Student: What surface does this nanobody cover on its target, the bacterial large ribosomal subunit protein uL22?

The target sequence is: MQIKAEAKYIKQGPRKVRLVADLVRPMSLAEALTTLKHLRRRAAAPVLKVLKQAVANAVNNYKLSKDSLTIQLIEVNGGPIYKRFQPVSRGRAHSIFKRTSHIKIILESRPPADKHGSKS

The starting nanobody is: QVQLVESGGGLVQPGGSLRLSCAASGRTFSDSFMNWVRQPPGKGLEWVSGIDPEGGVTTYADSVEGRFTIIRDNDKKMVYLQMTSLKTEDTAVYYCARTDDDSLEFDYEGQGTQVTVSS

Co-folded model of the target and the binder:
Amino acid sequence: MQIKAEAKYIKQGPRKVRLVADLVRPMSLAEALTTLKHLRRRAAAPVLKVLKQAVANAVNNYKLSKDSLTIQLIEVNGGPIYKRFQPVSRGRAHSIFKRTSHIKIILESRPPADKHGSKS
Amino acid sequence: QVQLVESGGGLVQPGGSLRLSCAASGRTFSDSFMNWVRQPPGKGLEWVSGIDPEGGVTTYADSVEGRFTIIRDNDKKMVYLQMTSLKTEDTAVYYCARTDDDSLEFDYEGQGTQVTVSS
Repeated sequence: MQIKAEAKYIKQGPRKVRLVADLVRPMSLAEALTTLKHLRRRAAAPVLKVLKQAVANAVNNYKLSKDSLTIQLIEVNGGPIYKRFQPVSRGRAHSIFKRTSHIKIILESRPPADKHGSKS
Repeated sequence: QVQLVESGGGLVQPGGSLRLSCAASGRTFSDSFMNWVRQPPGKGLEWVSGIDPEGGVTTYADSVEGRFTIIRDNDKKMVYLQMTSLKTEDTAVYYCARTDDDSLEFDYEGQGTQVTVSS
């Protein structure tokens, strides 16, 4: 079964978020959580937070063990671009564009297939 | 530890709106993920929405996405759930819960607040 968590409008650009996502996508869940917790990149925090919510959903909504969970998908999409005004010298202002991201994480739970699944 | 007091429930017609409040005490509120969880009559607990400590990451169950908004105010130690477009299926006792950082299990402390959506 698959368990989803998705956060929208994250105030980090998708390029930097994707670099973090690519790093942890091949990891086990435990390794991903540890790596994101200690990684000194701003983009690690929102990925960790969405991952933690996906795990909490699995544990609390579906009563699954953390040990049965694997990372199936980390998807990073670009969100809206926000325009902000920043003052410059001499009473002028100029526009700054800020990028956002949407982060979706899907965990897969596979019940142990050791007995039945290996025979099928 | 953290005490959580829910309020703002009531009787509302389908399509209506309601805002739930969760008042927290204790030092760990600002460091914790906070959640709304509901228990429909005769059923188990169902997670509704979550928000990270800084309020920058919000998550929603598919059944409430687009209709509910979770908000926190760390200065007042409050979490809110703004509910719109309410349906009879939203009838439940709503609880505020903290996510334990280690186990990722929900910690409940309050009595909950009843929301009844009925014609």

Tutor: It covers a mostly helical surface and a neighboring strand, where lysines mix with polar and small nonpolar side chains. Numbering runs sequentially along each chain and follows no antibody scheme. All structures and binding effects here come from computation rather than experiment. Each round compares a replacement with the current lead, the best design up to that point.

Student: What does D101G do, in the binder's CDR3 loop?

Tutor: Predicted binding is greatly reduced. D101 forms a salt bridge with the target's K52, whereas the glycine variant has no reliable bound arrangement. Glycine removes the negative charge and loosens the backbone, and either effect could matter.

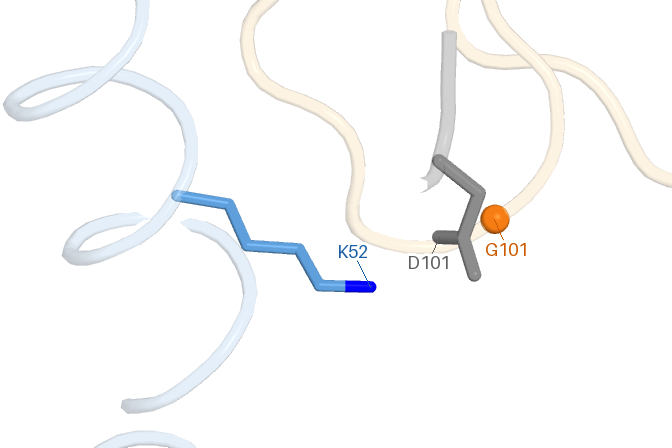
Binder replacement D101G is overlaid on the earlier pose near target K52, with the old side chain gray, the new one orange and target residues blue. Throughout, dashed lines are the polar contacts of just the one model drawn; the description keeps to bonds found in a majority of the models.

Student: And N35F, just after the binder's CDR1?

Tutor: The modelled interaction gets much weaker. N35 only grazes the target's Q53, and with phenylalanine there the nanobody cannot be placed with confidence. A light contact need not mean spare room, so the ring may simply be too large.

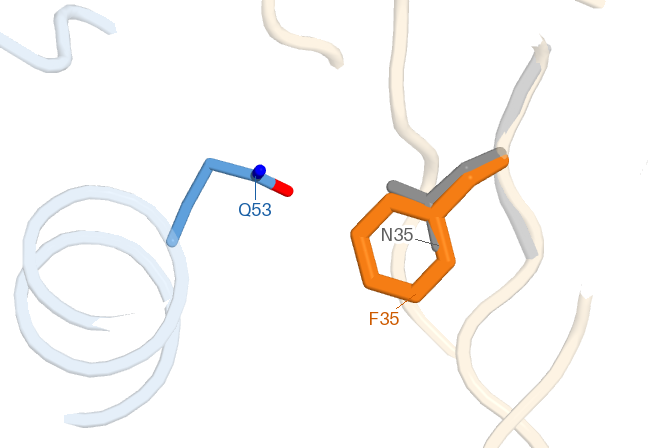
Binder replacement N35F is overlaid on the earlier pose beside target Q53.

Student: How does F106S fare in CDR3?

Tutor: It is predicted to impair binding severely. The binder's F106 rests against target A56 and N60 and makes a backbone hydrogen bond to N60. No convincing complex emerges with serine. A backbone bond could in principle survive this replacement, which points to the lost ring as the likelier cause.

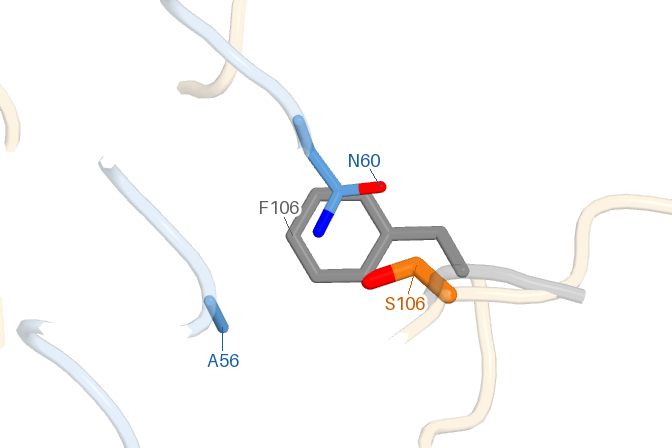
Binder replacement F106S is set on the earlier pose with target A56 and N60.

Student: What about L104G in the same loop?

Tutor: That is expected to hurt a great deal. The binder's L104 lies against target K52, V55 and A56, with a backbone hydrogen bond to N60. The glycine variant's placement is uncertain, plausibly because it has no side chain to cover this largely nonpolar patch of helix.

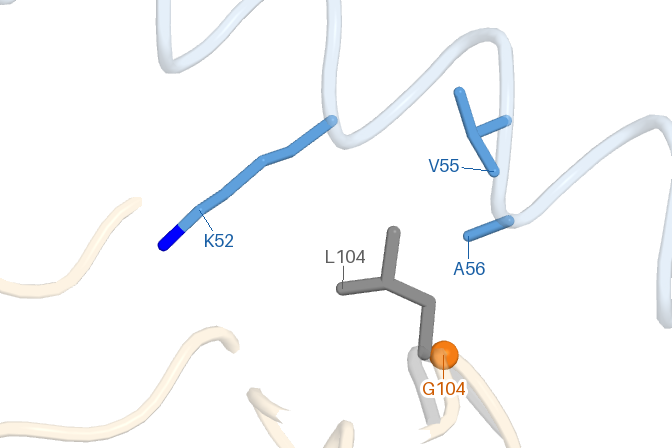
Binder replacement L104G is shown on the earlier pose with target K52, V55 and A56.

Student: Moving to the binder's CDR2, what happens with E54Q?

Tutor: It is computed to be strongly unfavorable. E54 makes a salt bridge with target K49, and the variant lacks a dependable binding mode. Glutamine has nearly the same size and shape as glutamate but is neutral, so the comparison suggests that the charge itself matters.

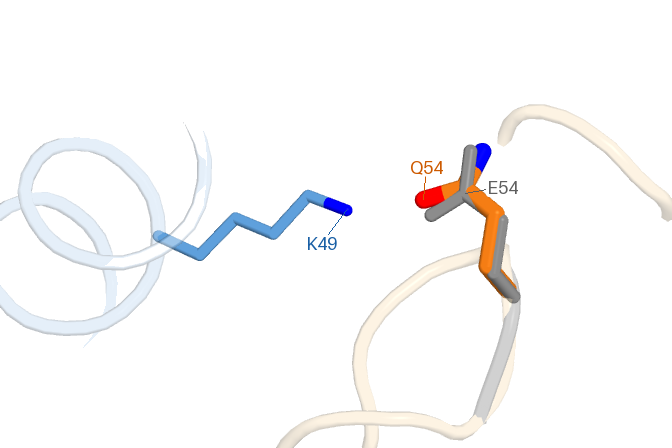
Binder replacement E54Q is overlaid on the earlier pose next to target K49.

Student: What comes of F33E in CDR1?

Tutor: Predicted binding is sharply reduced. The binder's F33 leans on target K49, while glutamate leaves no trustworthy complex to inspect. Lysine has a hydrocarbon stem as well as a charged tip. The ring probably covers that stem, a job for which an acid is poorly suited.

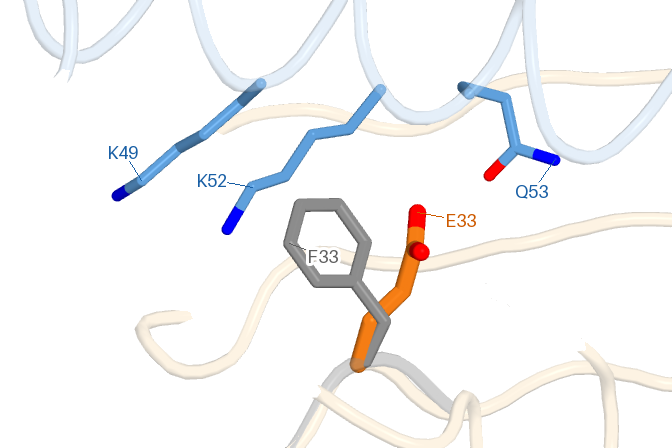
Binder replacement F33E is set on the earlier pose among target K49, K52 and Q53.

Student: And S103E, back in CDR3?

Tutor: The modelled interaction becomes far weaker. The binder's S103 just brushes target K66, and the glutamate variant finds no clear docking position. An acid near a lysine might seem promising, and the contacts do not explain this loss.

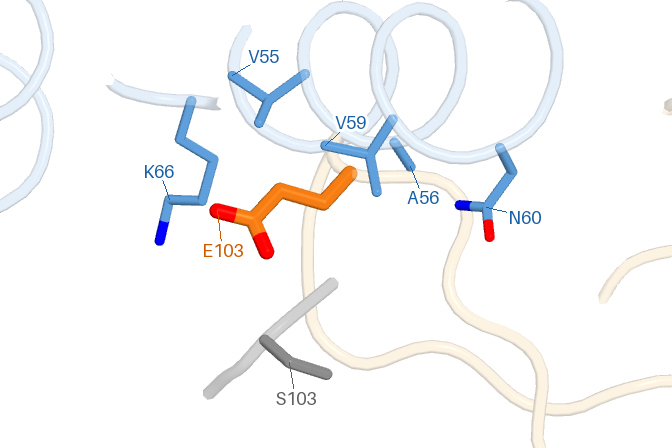
Binder replacement S103E is shown on the earlier pose near target V59, N60 and K66.

Student: How does D52L in CDR2 turn out?

Tutor: It is expected to hurt badly. The binder's D52 both nestles against target K49 and forms a salt bridge with it. With leucine, the bound arrangement is doubtful. Leucine is branched like aspartate but cannot balance the lysine's charge, which is the likely problem.

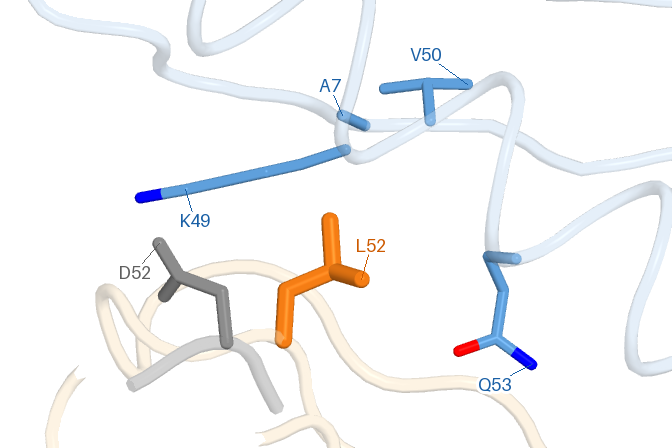
Binder replacement D52L appears with target A7, K49, V50 and Q53.

Student: Returning to binder position 33, what does F33V give?

Tutor: This is predicted to impair binding heavily. The ring that lies on target K49 is gone, and no credible complex is obtained. Since valine and glutamate both fare poorly, being nonpolar seems insufficient here, and the reach or flat face of phenylalanine may be what counts.

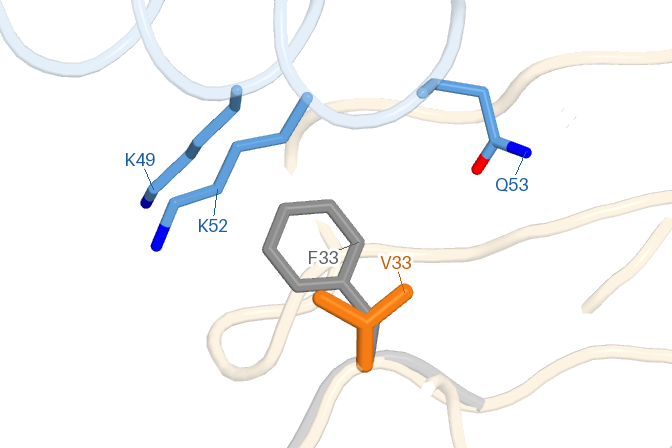
Binder replacement F33V is overlaid on the earlier pose with target K49, K52 and Q53.

Student: What is the effect of L104Y in CDR3?

Tutor: Predicted binding is improved, and this variant becomes the current lead. Tyrosine keeps leucine's contacts with target K52, V55 and A56 and the backbone hydrogen bond to N60, and it also reaches K66. Elsewhere, binder F33 now meets target K52, and binder T59 meets target A7. The larger side chain seems to cover the patch more fully, though those more distant adjustments may contribute too.

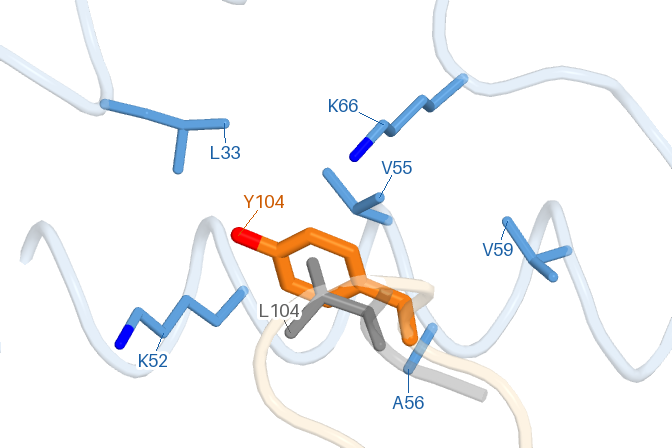
Binder replacement L104Y appears with target L33, K52, V55, A56, V59 and K66.

Student: With Y104 carried forward, what does F106L do?

Tutor: It is computed to be very unfavorable. In the current lead, F106 contacts target A56 and N60 and has its backbone hydrogen bond to N60. The leucine variant cannot be positioned reliably. Taken with the serine result, this suggests a need for the ring's size or shape beyond mere hydrophobicity.

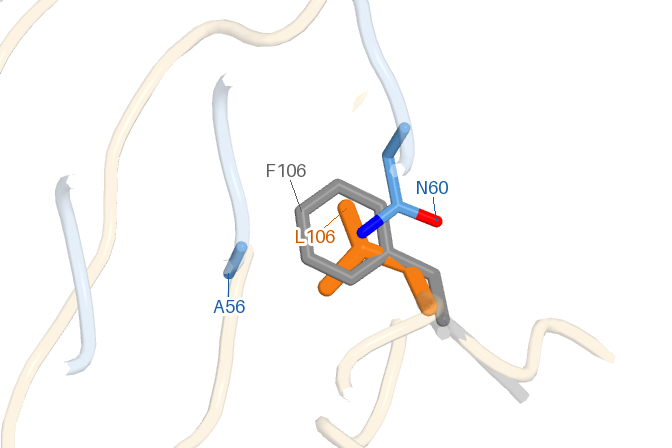
Binder replacement F106L is set on the earlier pose beside target A56 and N60.

Student: What about G56D in CDR2?

Tutor: The modelled interaction gets stronger, so D56 joins Y104 in the current lead. G56 has no consistent contact with the target, whereas aspartate forms a salt bridge with target K49. The binder's D52 and E54 already pair with that lysine, and the added acid probably reinforces a negative pocket around its tip.

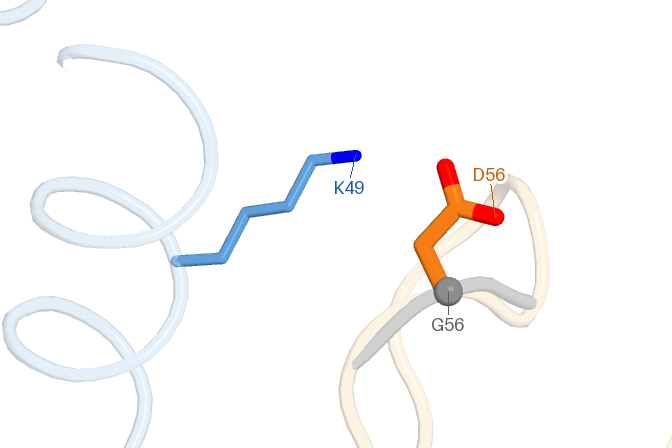
Binder replacement G56D appears beside target K49.

Student: And T59Y, on the binder strand following CDR2?

Tutor: Predicted binding is reduced by a wide margin. T59 fits against target A7 and Q53, where strand and helix lie side by side. Tyrosine yields no well-defined complex, perhaps because this junction has too little space for a large ring.

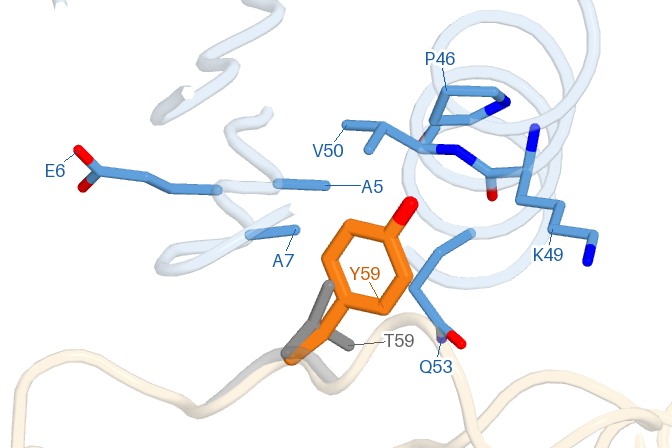
Binder replacement T59Y is shown on the earlier pose near target A7, K49, V50 and Q53.

Student: How does F106L fare now that the binder also carries D56?

Tutor: Again it is expected to hurt severely. Here F106 touches target N60 and keeps its backbone hydrogen bond there, while leucine leaves the docking unresolved. The added salt bridge in CDR2 apparently cannot make up for losing this ring in CDR3.

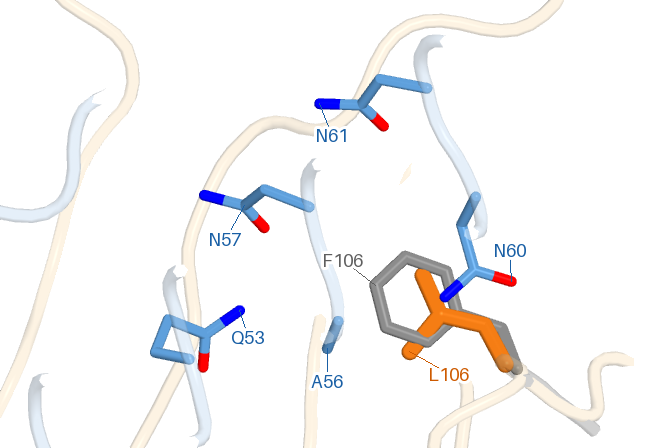
Binder replacement F106L is overlaid on the earlier pose with target Q53, A56, N57, N60 and N61.

Student: What happens with D31R in CDR1?

Tutor: It is predicted to improve binding, and R31 is kept in the current lead alongside D56 and Y104. Neither aspartate nor arginine makes a persistent contact with the target from this position. The charge is reversed, but the contacts offer no explanation for the gain.

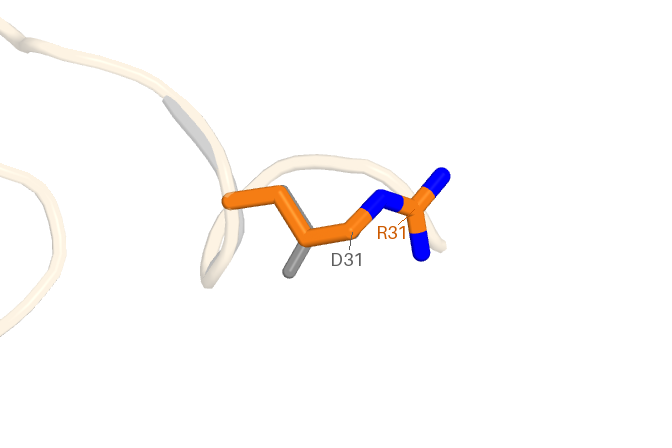
Binder replacement D31R is shown with no target residue close enough to be drawn.

Student: What does N35Q do in that design?

Tutor: The modelled interaction gets much weaker. In the current lead, N35 forms a hydrogen bond with target Q53, and the glutamine variant has no secure placement. Glutamine offers the same amide on a chain one carbon longer, so it may overshoot its partner or crowd its neighbors.

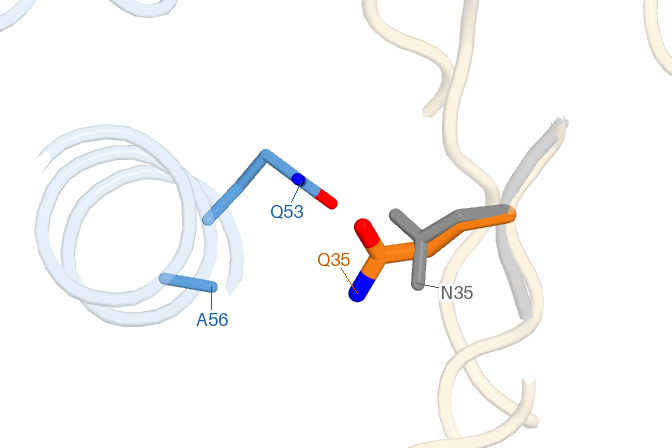
Binder replacement N35Q is set on the earlier pose near target Q53 and A56.

Student: And N35Y at the same position?

Tutor: That is computed to be highly unfavorable. It removes the amide that bonds to target Q53, and no believable complex results, even though tyrosine can form hydrogen bonds. Phenylalanine, glutamine and tyrosine are all larger than asparagine, so limited room would account for each outcome.

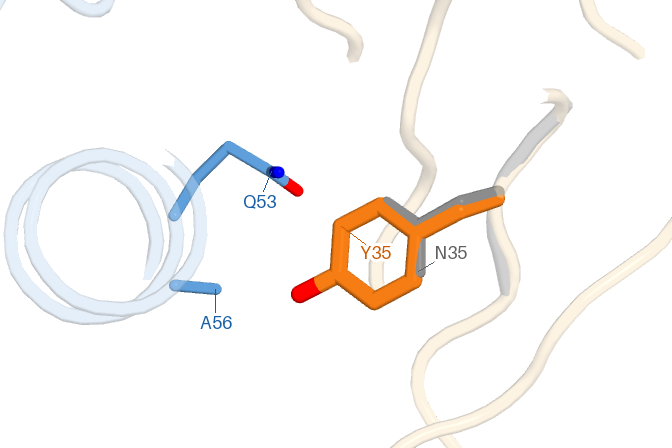
Binder replacement N35Y is shown on the earlier pose with target Q53 and A56.

Student: How does Y104D in CDR3 turn out?

Tutor: Predicted binding is greatly reduced. The binder's Y104 spreads across target K52, V55, A56 and K66, with its backbone bonded to N60. With aspartate, the nanobody's position is no longer clear. As the glycine result also suggests, this site appears to need bulk over the nonpolar patch, which a short acid cannot supply despite the nearby lysines.

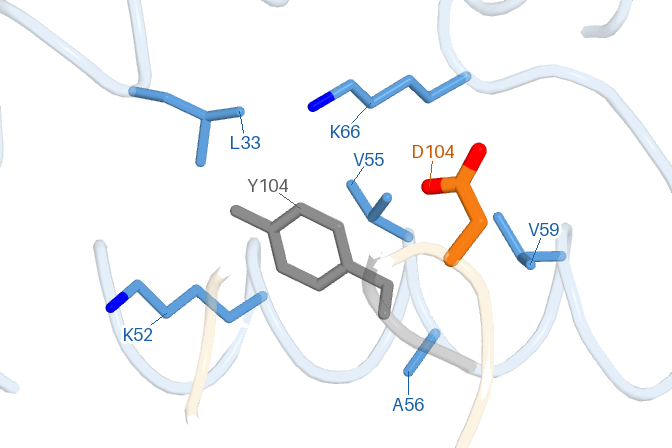
Binder replacement Y104D is overlaid on the earlier pose among target K52, V55, A56 and K66.

Student: Which design is best overall?

Tutor: The one combining L104Y, G56D and D31R. Its predicted binding is greatly improved over the start, and its interface is modelled with confidence.

Its sequence is: QVQLVESGGGLVQPGGSLRLSCAASGRTFSRSFMNWVRQPPGKGLEWVSGIDPEGDVTTYADSVEGRFTIIRDNDKKMVYLQMTSLKTEDTAVYYCARTDDDSYEFDYEGQGTQVTVSS

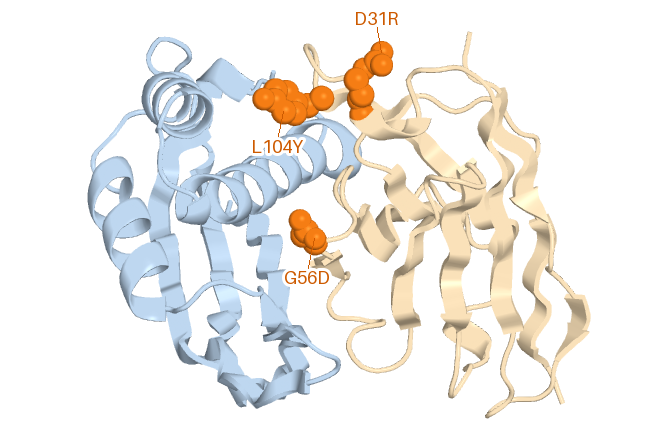
The whole final complex shows the target in pale blue and the binder in pale orange, with the side chains of binder R31, D56 and Y104 as orange spheres.

Student: So what does this target want from a binder?

Tutor: The predictions favor well-placed acids facing its lysines. Binder D52, E54 and D56 gather around target K49, and binder D101 pairs with target K52. Binder D62 and E65 also pair with target K4 and K8, respectively, although no round tests them.

They also favor aromatic rings along the helical surface: binder F33 on target K49 and K52, binder Y104 over the patch around target V55 and A56, and binder F106 on target A56 and N60. Near target Q53, they prefer compact polar side chains, the binder's N35 and T59. Arginine is favored over aspartate at binder position 31, for reasons that remain unclear.

The predictions argue against neutralizing the acids at binder positions 52, 54 and 101, shrinking the side chains at 33, 104 and 106, or enlarging those at 35 and 59. Nor is a nearby lysine reason enough to add an acid, since one is expected to help at binder position 56 but to hurt at 33, 103 and 104.